The target is a TlpA family protein disulfide reductase from Actinomycetota.

Target sequence: MHRRAIAVTTLVGCLLAACSSGKASPFFIRLSGRMPAVSGTTLLGESFGSADYTGKIVVVNFWNYDCPPCRQEQPVLQADWASLRSKGVSFVGVMFVGGVPAWPGDQAAARAYLQQFGVTYPVLVDDHSSIARSFAIQGIPTTVIADGNGQLRFRVLGRVRSGQLEQLINELG

Starting minibinder: MPRIFSYEAVLPFLQFMREEGFLDDEFVTLASVYADAKADPERIDERFEEFAREYFGGRRRVAERAIRAYRRYMREVRR

This is the structural model for those sequences.
């Protein structure tokens, strides 16, 4: 009694789906392994460390204020933070500085950015790329999601789209 | 100094490669290969092939699949 659905319906659906823009959606991959430690001093001068995320789902966003798609996603990230923070989800931004090409690190400009976009989650400056290296970051924006047991689960390559983080986090149960 | 590219510059390529059936653990490498090849646009085809073989290392079948898929992608882009 447990036969799978018939391929004929799938063929018709595939032709119709090929006309839709579903493949224009944001790109993510699944991860495994222990989340690297994230710690440091925020742009506002506060300490941030494991006590801020242990036991929680953690969203780690790698960005820079001179990155146009990073700016484009910022309102989505802030809205997601406002919605998810009361549900036991921790956010931390990690501003990448330096590298090739050289991403700028003017902290006054970075603070102005936070004010402009109303960013209220913690943001660290990764002056020596140590956090980015530990996460093997190769491009920005990149957003990493770890579960409440400190295990990596998802990596969004490119900007986060509306509804995406909530959908991915819901998969974690 | 780590190389950090803009993902948006490579996303159309990554979407094409997902449709070609590449796996999650291959996309980070594909993104780096294509991003680095784009840094030398006059020699992009040669650079892609060179970097695909280098970055995939001993996974030669994946590298050659990537090169063939890249050629299909570029034919679409250049139309």
């Amino acid at each position: 009694m447990h036969r799978r659905a018939i391929a004929v319906t799938t063929l018709v659906g595939c032709l119709l789906a090929a006309c839709s823009s579903g493949k224009a959606s944001p790109f993510f991959i699944r991860l495994s392994g222990r989340m690297p430690a994230v710690s440091g001093t925020t742009l506002l001068g506060e300490s941030f460390g494991s006590a801020d995320y242990t036991g929680k789902i953690v969203v780690v966003n790698f960005w820079n204020y001179d990155c146009p798609p990073c700016r484009q996603e910022q309102p989505v990230l802030q809205a997601d933070w406002a919605s998810l923070r009361s549900k036991g989800v921790s956010f931390v931004g990690v501003m990448f500085v330096g590298g090739v090409p050289a991403w700028p690190g003017d902290q006054a400009a970075a603070r102005a950015y936070l004010q402009q976009f109303g960013v209220t989650y913690p943001v660290l400056v990764d002056d020596h790329s140590s956090i980015a290296r530990s996460f093997a970051i190769q491009g920005i924006p990149t957003t990493v999601i770890a579960d409440g047991n400190g295990q990596l689960r998802f990596r969004v390559l490119g900007r986060v789209r509306s509804g995406q983080l909530e959908q991915l986090i819901n998969e974690l149960g | 100094m780590p190389r950090i590219f803009s993902y948006e510059a490579v996303l159309p390529f990554l979407q094409f490669m997902r449709e070609e059936g590449f796996l999650d653990d291959e996309f980070v490498t594909l993104a780096s290969v294509y991003a680095d090849a784009k840094a030398d646009p006059e020699r992009i085809d040669e650079r892609f092939e060179e970097f695909a073989r280098e970055y995939f290392g001993g996974r030669r079948r994946v590298a050659e699949r990537a090169i063939r898929a890249y050629r299909r992608y570029m034919r679409e882009v250049r139309r």

Every structure, gain, loss and tie described here is computed rather than measured.

## Round 1

The binder receives leucine in place of Met1, glutamate in place of Pro2 and methionine in place of Ile4, all in its N-terminal loop. It ranks higher and becomes the running best. Leu1 packs against the target's Val100 instead of Gly98 and Gly99, while Glu2 trades contact with target Phe96 and Ser129 for a salt bridge to Arg133. Met4 keeps isoleucine's contacts, including target Phe96 and Trp103. No single mutation can take the credit.

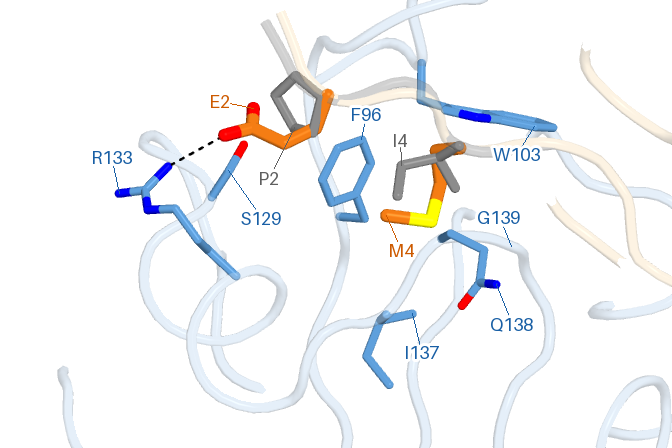
Methionine in place of Ile4 and glutamate in place of Pro2 (old side chains gray, new orange), with target Phe96, Trp103 and Arg133 in blue. Here and below, any dashes link polar atoms that lie close in one sampled model; the discussion ignores those that don't recur across predictions.

## Round 2

Proline returns in place of Glu2, with asparagine in place of Ser6. Predicted affinity is higher, and both are carried forward. Pro2 gives up the salt bridge to rest against target Phe96 and Gly99, while position 6 still only grazes the target. In the binder's first helix, Glu8 gains contact with target Arg159 and a salt bridge to Arg161, which may explain the improvement.

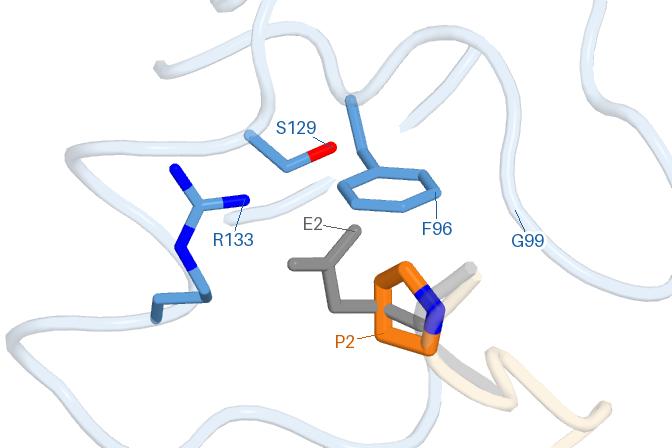
Proline in place of Glu2, with target Phe96, Gly99 and Arg133.

## Round 3

Lysine in place of Tyr7, asparagine in place of Leu11 and glutamine in place of Leu14 make the binder rank far lower. In the running best, these first-helix residues cover a largely nonpolar target surface: Tyr7 lies against Ile140 and Leu157, and both leucines touch Phe27. The variant cannot be placed reliably, plausibly because flexible polar side chains suit that surface poorly.

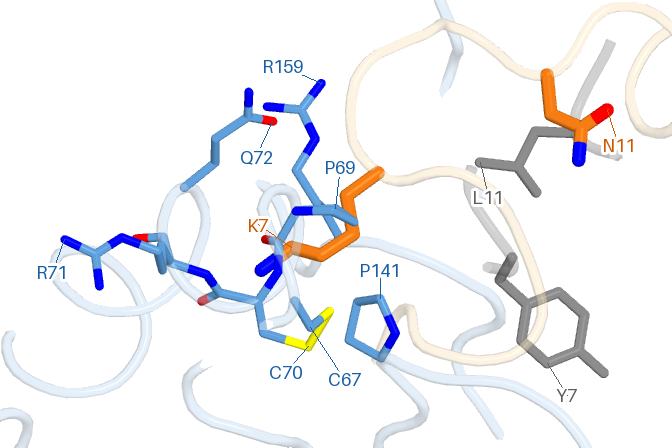
Lysine in place of Tyr7 and asparagine in place of Leu11, overlaid on the earlier pose, with target Pro69, Pro141 and Arg159.

## Round 4

With histidine in place of Tyr7 and tyrosine in place of Arg18, predicted affinity is far lower. No dependable binding arrangement emerges. In the running best, Tyr7 hydrogen-bonds to target Gln138, while Arg18 lies on target Phe27 and bonds to the backbone of Phe28. The replacements may lack the reach or geometry for those bonds.

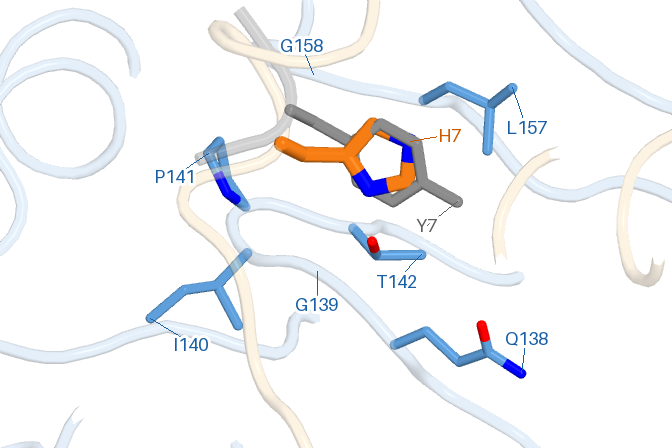
Histidine in place of Tyr7, with target Gln138, Ile140 and Leu157.

## Round 5

This round puts glutamate in place of Gln15, leucine in place of Glu19 and aspartate in place of Glu76. The design ranks lower. Glu15 gains packing against target Phe27, but Leu19 only brushes the target and Asp76 has no lasting contact. The cost may lie elsewhere, as Tyr7 loses its packing against target Ile140 and Glu8 its salt bridge to Arg161.

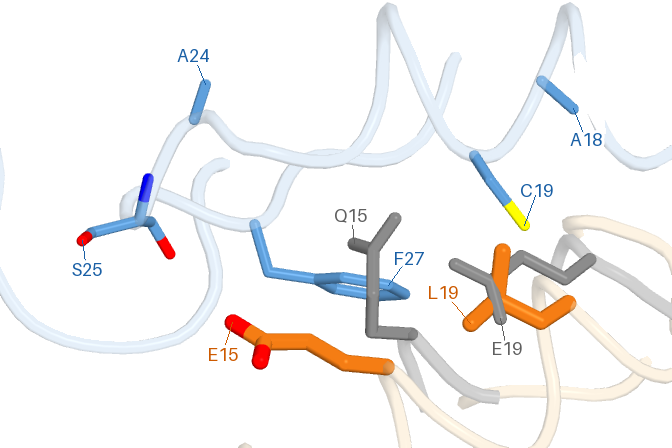
Glutamate in place of Gln15 and leucine in place of Glu19, with target Ala18, Ser25 and Phe27.

## Round 6

Phenylalanine in place of Tyr7, tryptophan in place of Glu19 and serine in place of Val28 give a much lower predicted affinity. Lacking the hydroxyl, Phe7 loses the hydrogen bond to target Gln138, and it also stops packing against Ile140 and Gly158. New contacts, from Trp19 to target Leu15 and from the Ser28 side chain to target Gln138, apparently do not compensate.

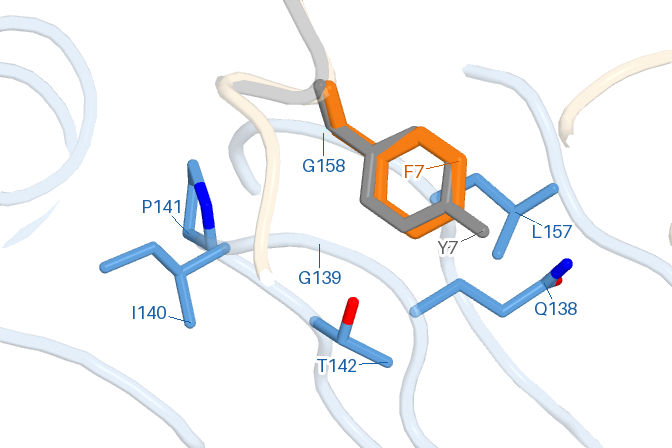
Phenylalanine in place of Tyr7, with target Gln138, Ile140 and Gly158.

## Round 7

Next come isoleucine in place of Met4, valine in place of Phe5 and histidine in place of Gln15. The result ranks higher and is the new running best. Ile4 and Val5 shed some contacts but keep backbone pairing with target Val100, Gln138 and Ile140; such beta-branched residues generally suit an extended backbone. Where glutamine only skims the target, His15 packs against Ser25 and Phe27 and bonds to the Ser25 backbone. The binder's Tyr7 also exchanges its backbone pairing with target Ile140 for a bond to the Gly139 backbone.

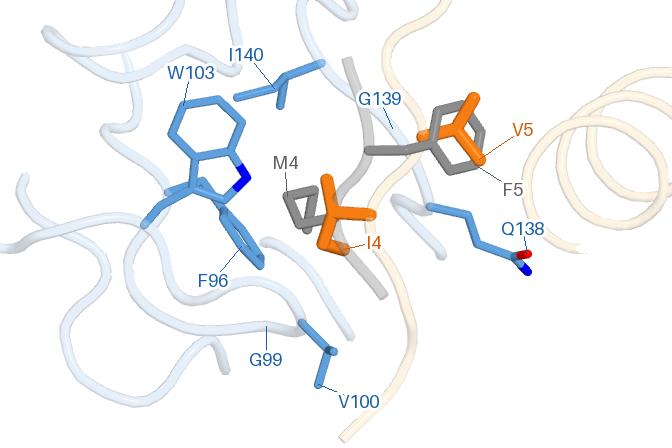
Isoleucine in place of Met4 and valine in place of Phe5, with target Phe96, Trp103 and Gln138.

## Round 8

The first helix takes isoleucine in place of Leu11 and methionine in place of Pro12, and the design ranks far lower. Both original residues touch target Ala24, and the leucine also meets target Phe27. The variant has no trustworthy pose, so the cause is uncertain, though shape may matter here as much as hydrophobicity.

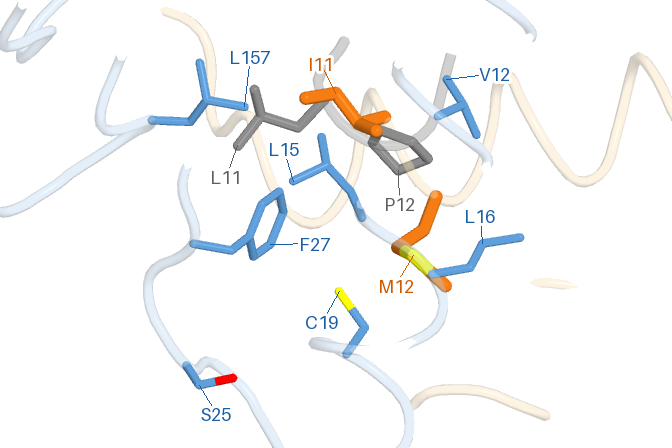
Isoleucine in place of Leu11 and methionine in place of Pro12, with target Leu15, Phe27 and Leu157.

## Round 9

Leucine goes in place of both Tyr7 and the binder's Phe27, in its second helix. Predicted affinity is much lower. Leu7 pairs with the backbone of target Ile140 but no longer packs against that residue, and Leu27 keeps target Phe27 while losing Ile29. The binder shifts, suggesting that the smaller side chains cannot seat it as the rings do.

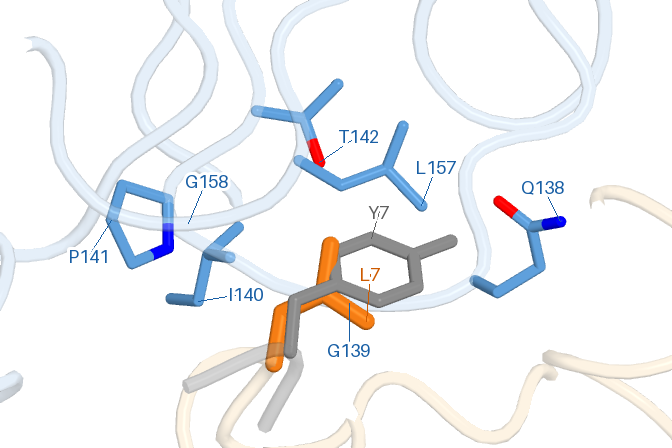
Leucine in place of Tyr7, with target Gly139, Ile140 and Leu157.

## Round 10

A binder with asparagine in place of Leu1, threonine in place of Arg18 and valine in place of Phe27 ranks far lower. Each position gives something up: Asn1 leaves target Gly99, Thr18 loses the bond to the target's Phe28 backbone, and Val27 misses target Ile29. The binder's Leu11 also comes off target Phe27, so thinner coverage around that ring is a likely contributor.

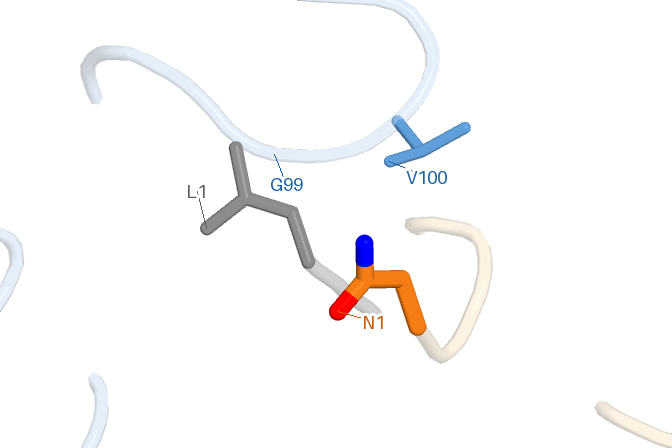
Asparagine in place of Leu1, with target Gly99 and Val100.

## Round 11

Arginine in place of both Glu19 and Glu76 accompanies leucine in place of the binder's Phe27. Predicted affinity is lower. Positions 19 and 76 make no stable target contact before or after, which points tentatively to Leu27, again short of target Ile29. Elsewhere, Ile4 loses target Trp103 and Tyr7 loses target Ile140.

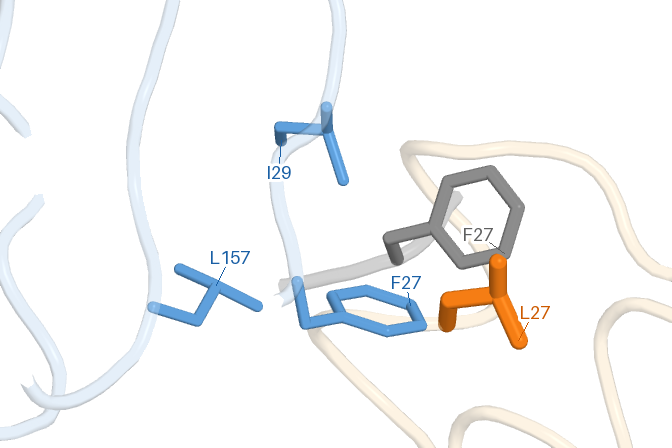
Leucine in place of binder Phe27, with target Phe27, Ile29 and Leu157.

## Round 12

With glutamine in place of Ile4 and leucine in place of Glu76, the design ranks lower. Position 76 stays out of the interface. Gln4 adds hydrogen bonds to target Gly98, Pro101 and Trp103 but leaves Gln138 and Gly139, and neighboring Val5 loses its backbone pairing with target Ile140. The new polar bonds seem worth less than the contacts they displace.

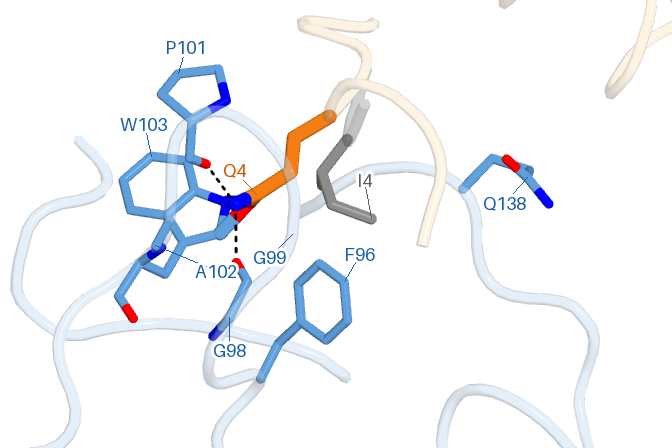
Glutamine in place of Ile4, with target Gly98, Pro101 and Trp103.

## Round 13

The mutations are alanine in place of Leu14, isoleucine in place of Arg18 and lysine in place of Val77. Predicted affinity is far lower, and the variant's placement is uncertain. Val77 has no regular target contact, whereas Leu14 and Arg18 both cover target Phe27. Alanine probably leaves a gap, and isoleucine's side chain cannot supply arginine's hydrogen bond.

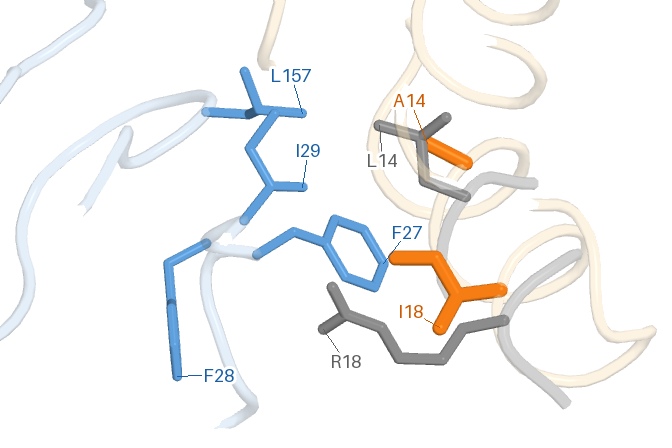
Isoleucine in place of Arg18 and alanine in place of Leu14, with target Phe27 and Phe28.

## Round 14

Tryptophan in place of Ile4, isoleucine in place of Leu14 and lysine in place of Arg78 leave the ranking about the same, so the running best stands. In a shifted pose, Trp4 keeps target Phe96, loses Trp103 and the Val100 pairing, and reaches Asn64, Asp66, Val97 and Ile140. Ile14 retains target Phe27 and adds Leu157, while position 78 remains off the interface. Gains and losses may cancel.

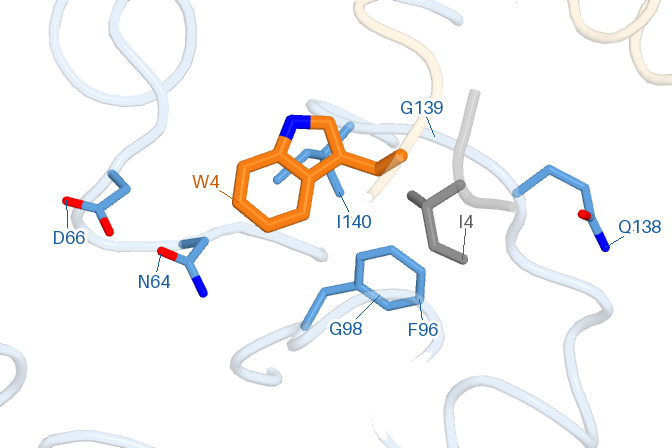
Tryptophan in place of Ile4, with target Asn64, Asp66, Phe96 and Ile140.

## Round 15

Isoleucine goes in place of both Glu8 and Pro12, with tyrosine in place of Leu14. This variant ranks far lower and yields no reliable complex. Ile8 cannot form glutamate's salt bridges to target Arg159 and Arg161. The bulkier residues at 12 and 14 may also fit poorly against target Ala24 and Phe27.

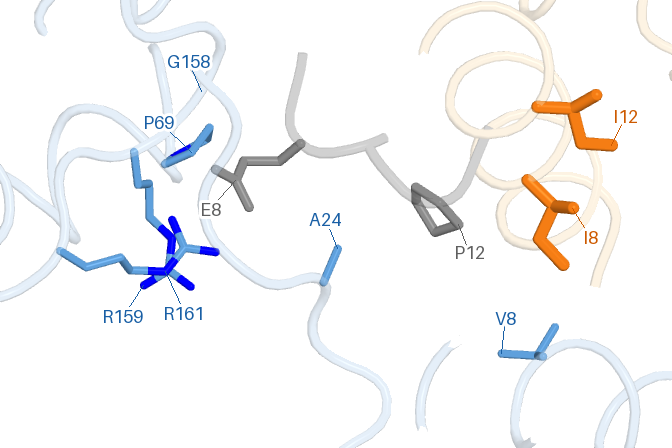
Isoleucine in place of Glu8 and Pro12, overlaid on the earlier pose, with target Ala24, Arg159 and Arg161.

## What the predictions favor

The overall best design comes from round 7 and ranks far higher than the start. It carries leucine in place of Met1, valine in place of Phe5, asparagine in place of Ser6 and histidine in place of Gln15.

Final sequence: LPRIVNYEAVLPFLHFMREEGFLDDEFVTLASVYADAKADPERIDERFEEFAREYFGGRRRVAERAIRAYRRYMREVRR

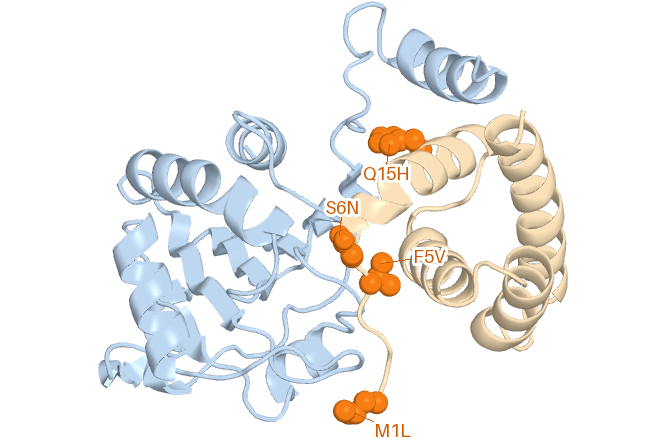
The final complex, with the target pale blue, the binder pale orange and side chains that differ from the start as orange spheres.

Because mutations come in groups, preferences at single positions are inferences. The predictions favor an N-terminal loop whose backbone pairs with target Val100, Gln138 and Ile140, with a hydrophobic residue at position 4 against target Phe96. Isoleucine, methionine and tryptophan all appear acceptable there.

In the binder's helices, they favor Tyr7 against target Ile140 and Leu157, and an acidic Glu8 facing target Arg159 and Arg161. The target's Phe27 is best surrounded by binder Leu11, leucine or isoleucine at 14, His15, Arg18 and Phe27, with the arginine bonding to the target's backbone and the phenylalanine reaching target Ile29.

The predictions argue against replacing Tyr7 or Arg18, shrinking the binder's Phe27, removing the charge at position 8, or making positions 4, 11 and 14 polar. Changes at peripheral positions such as 19 and 76 show no sign of offsetting those losses.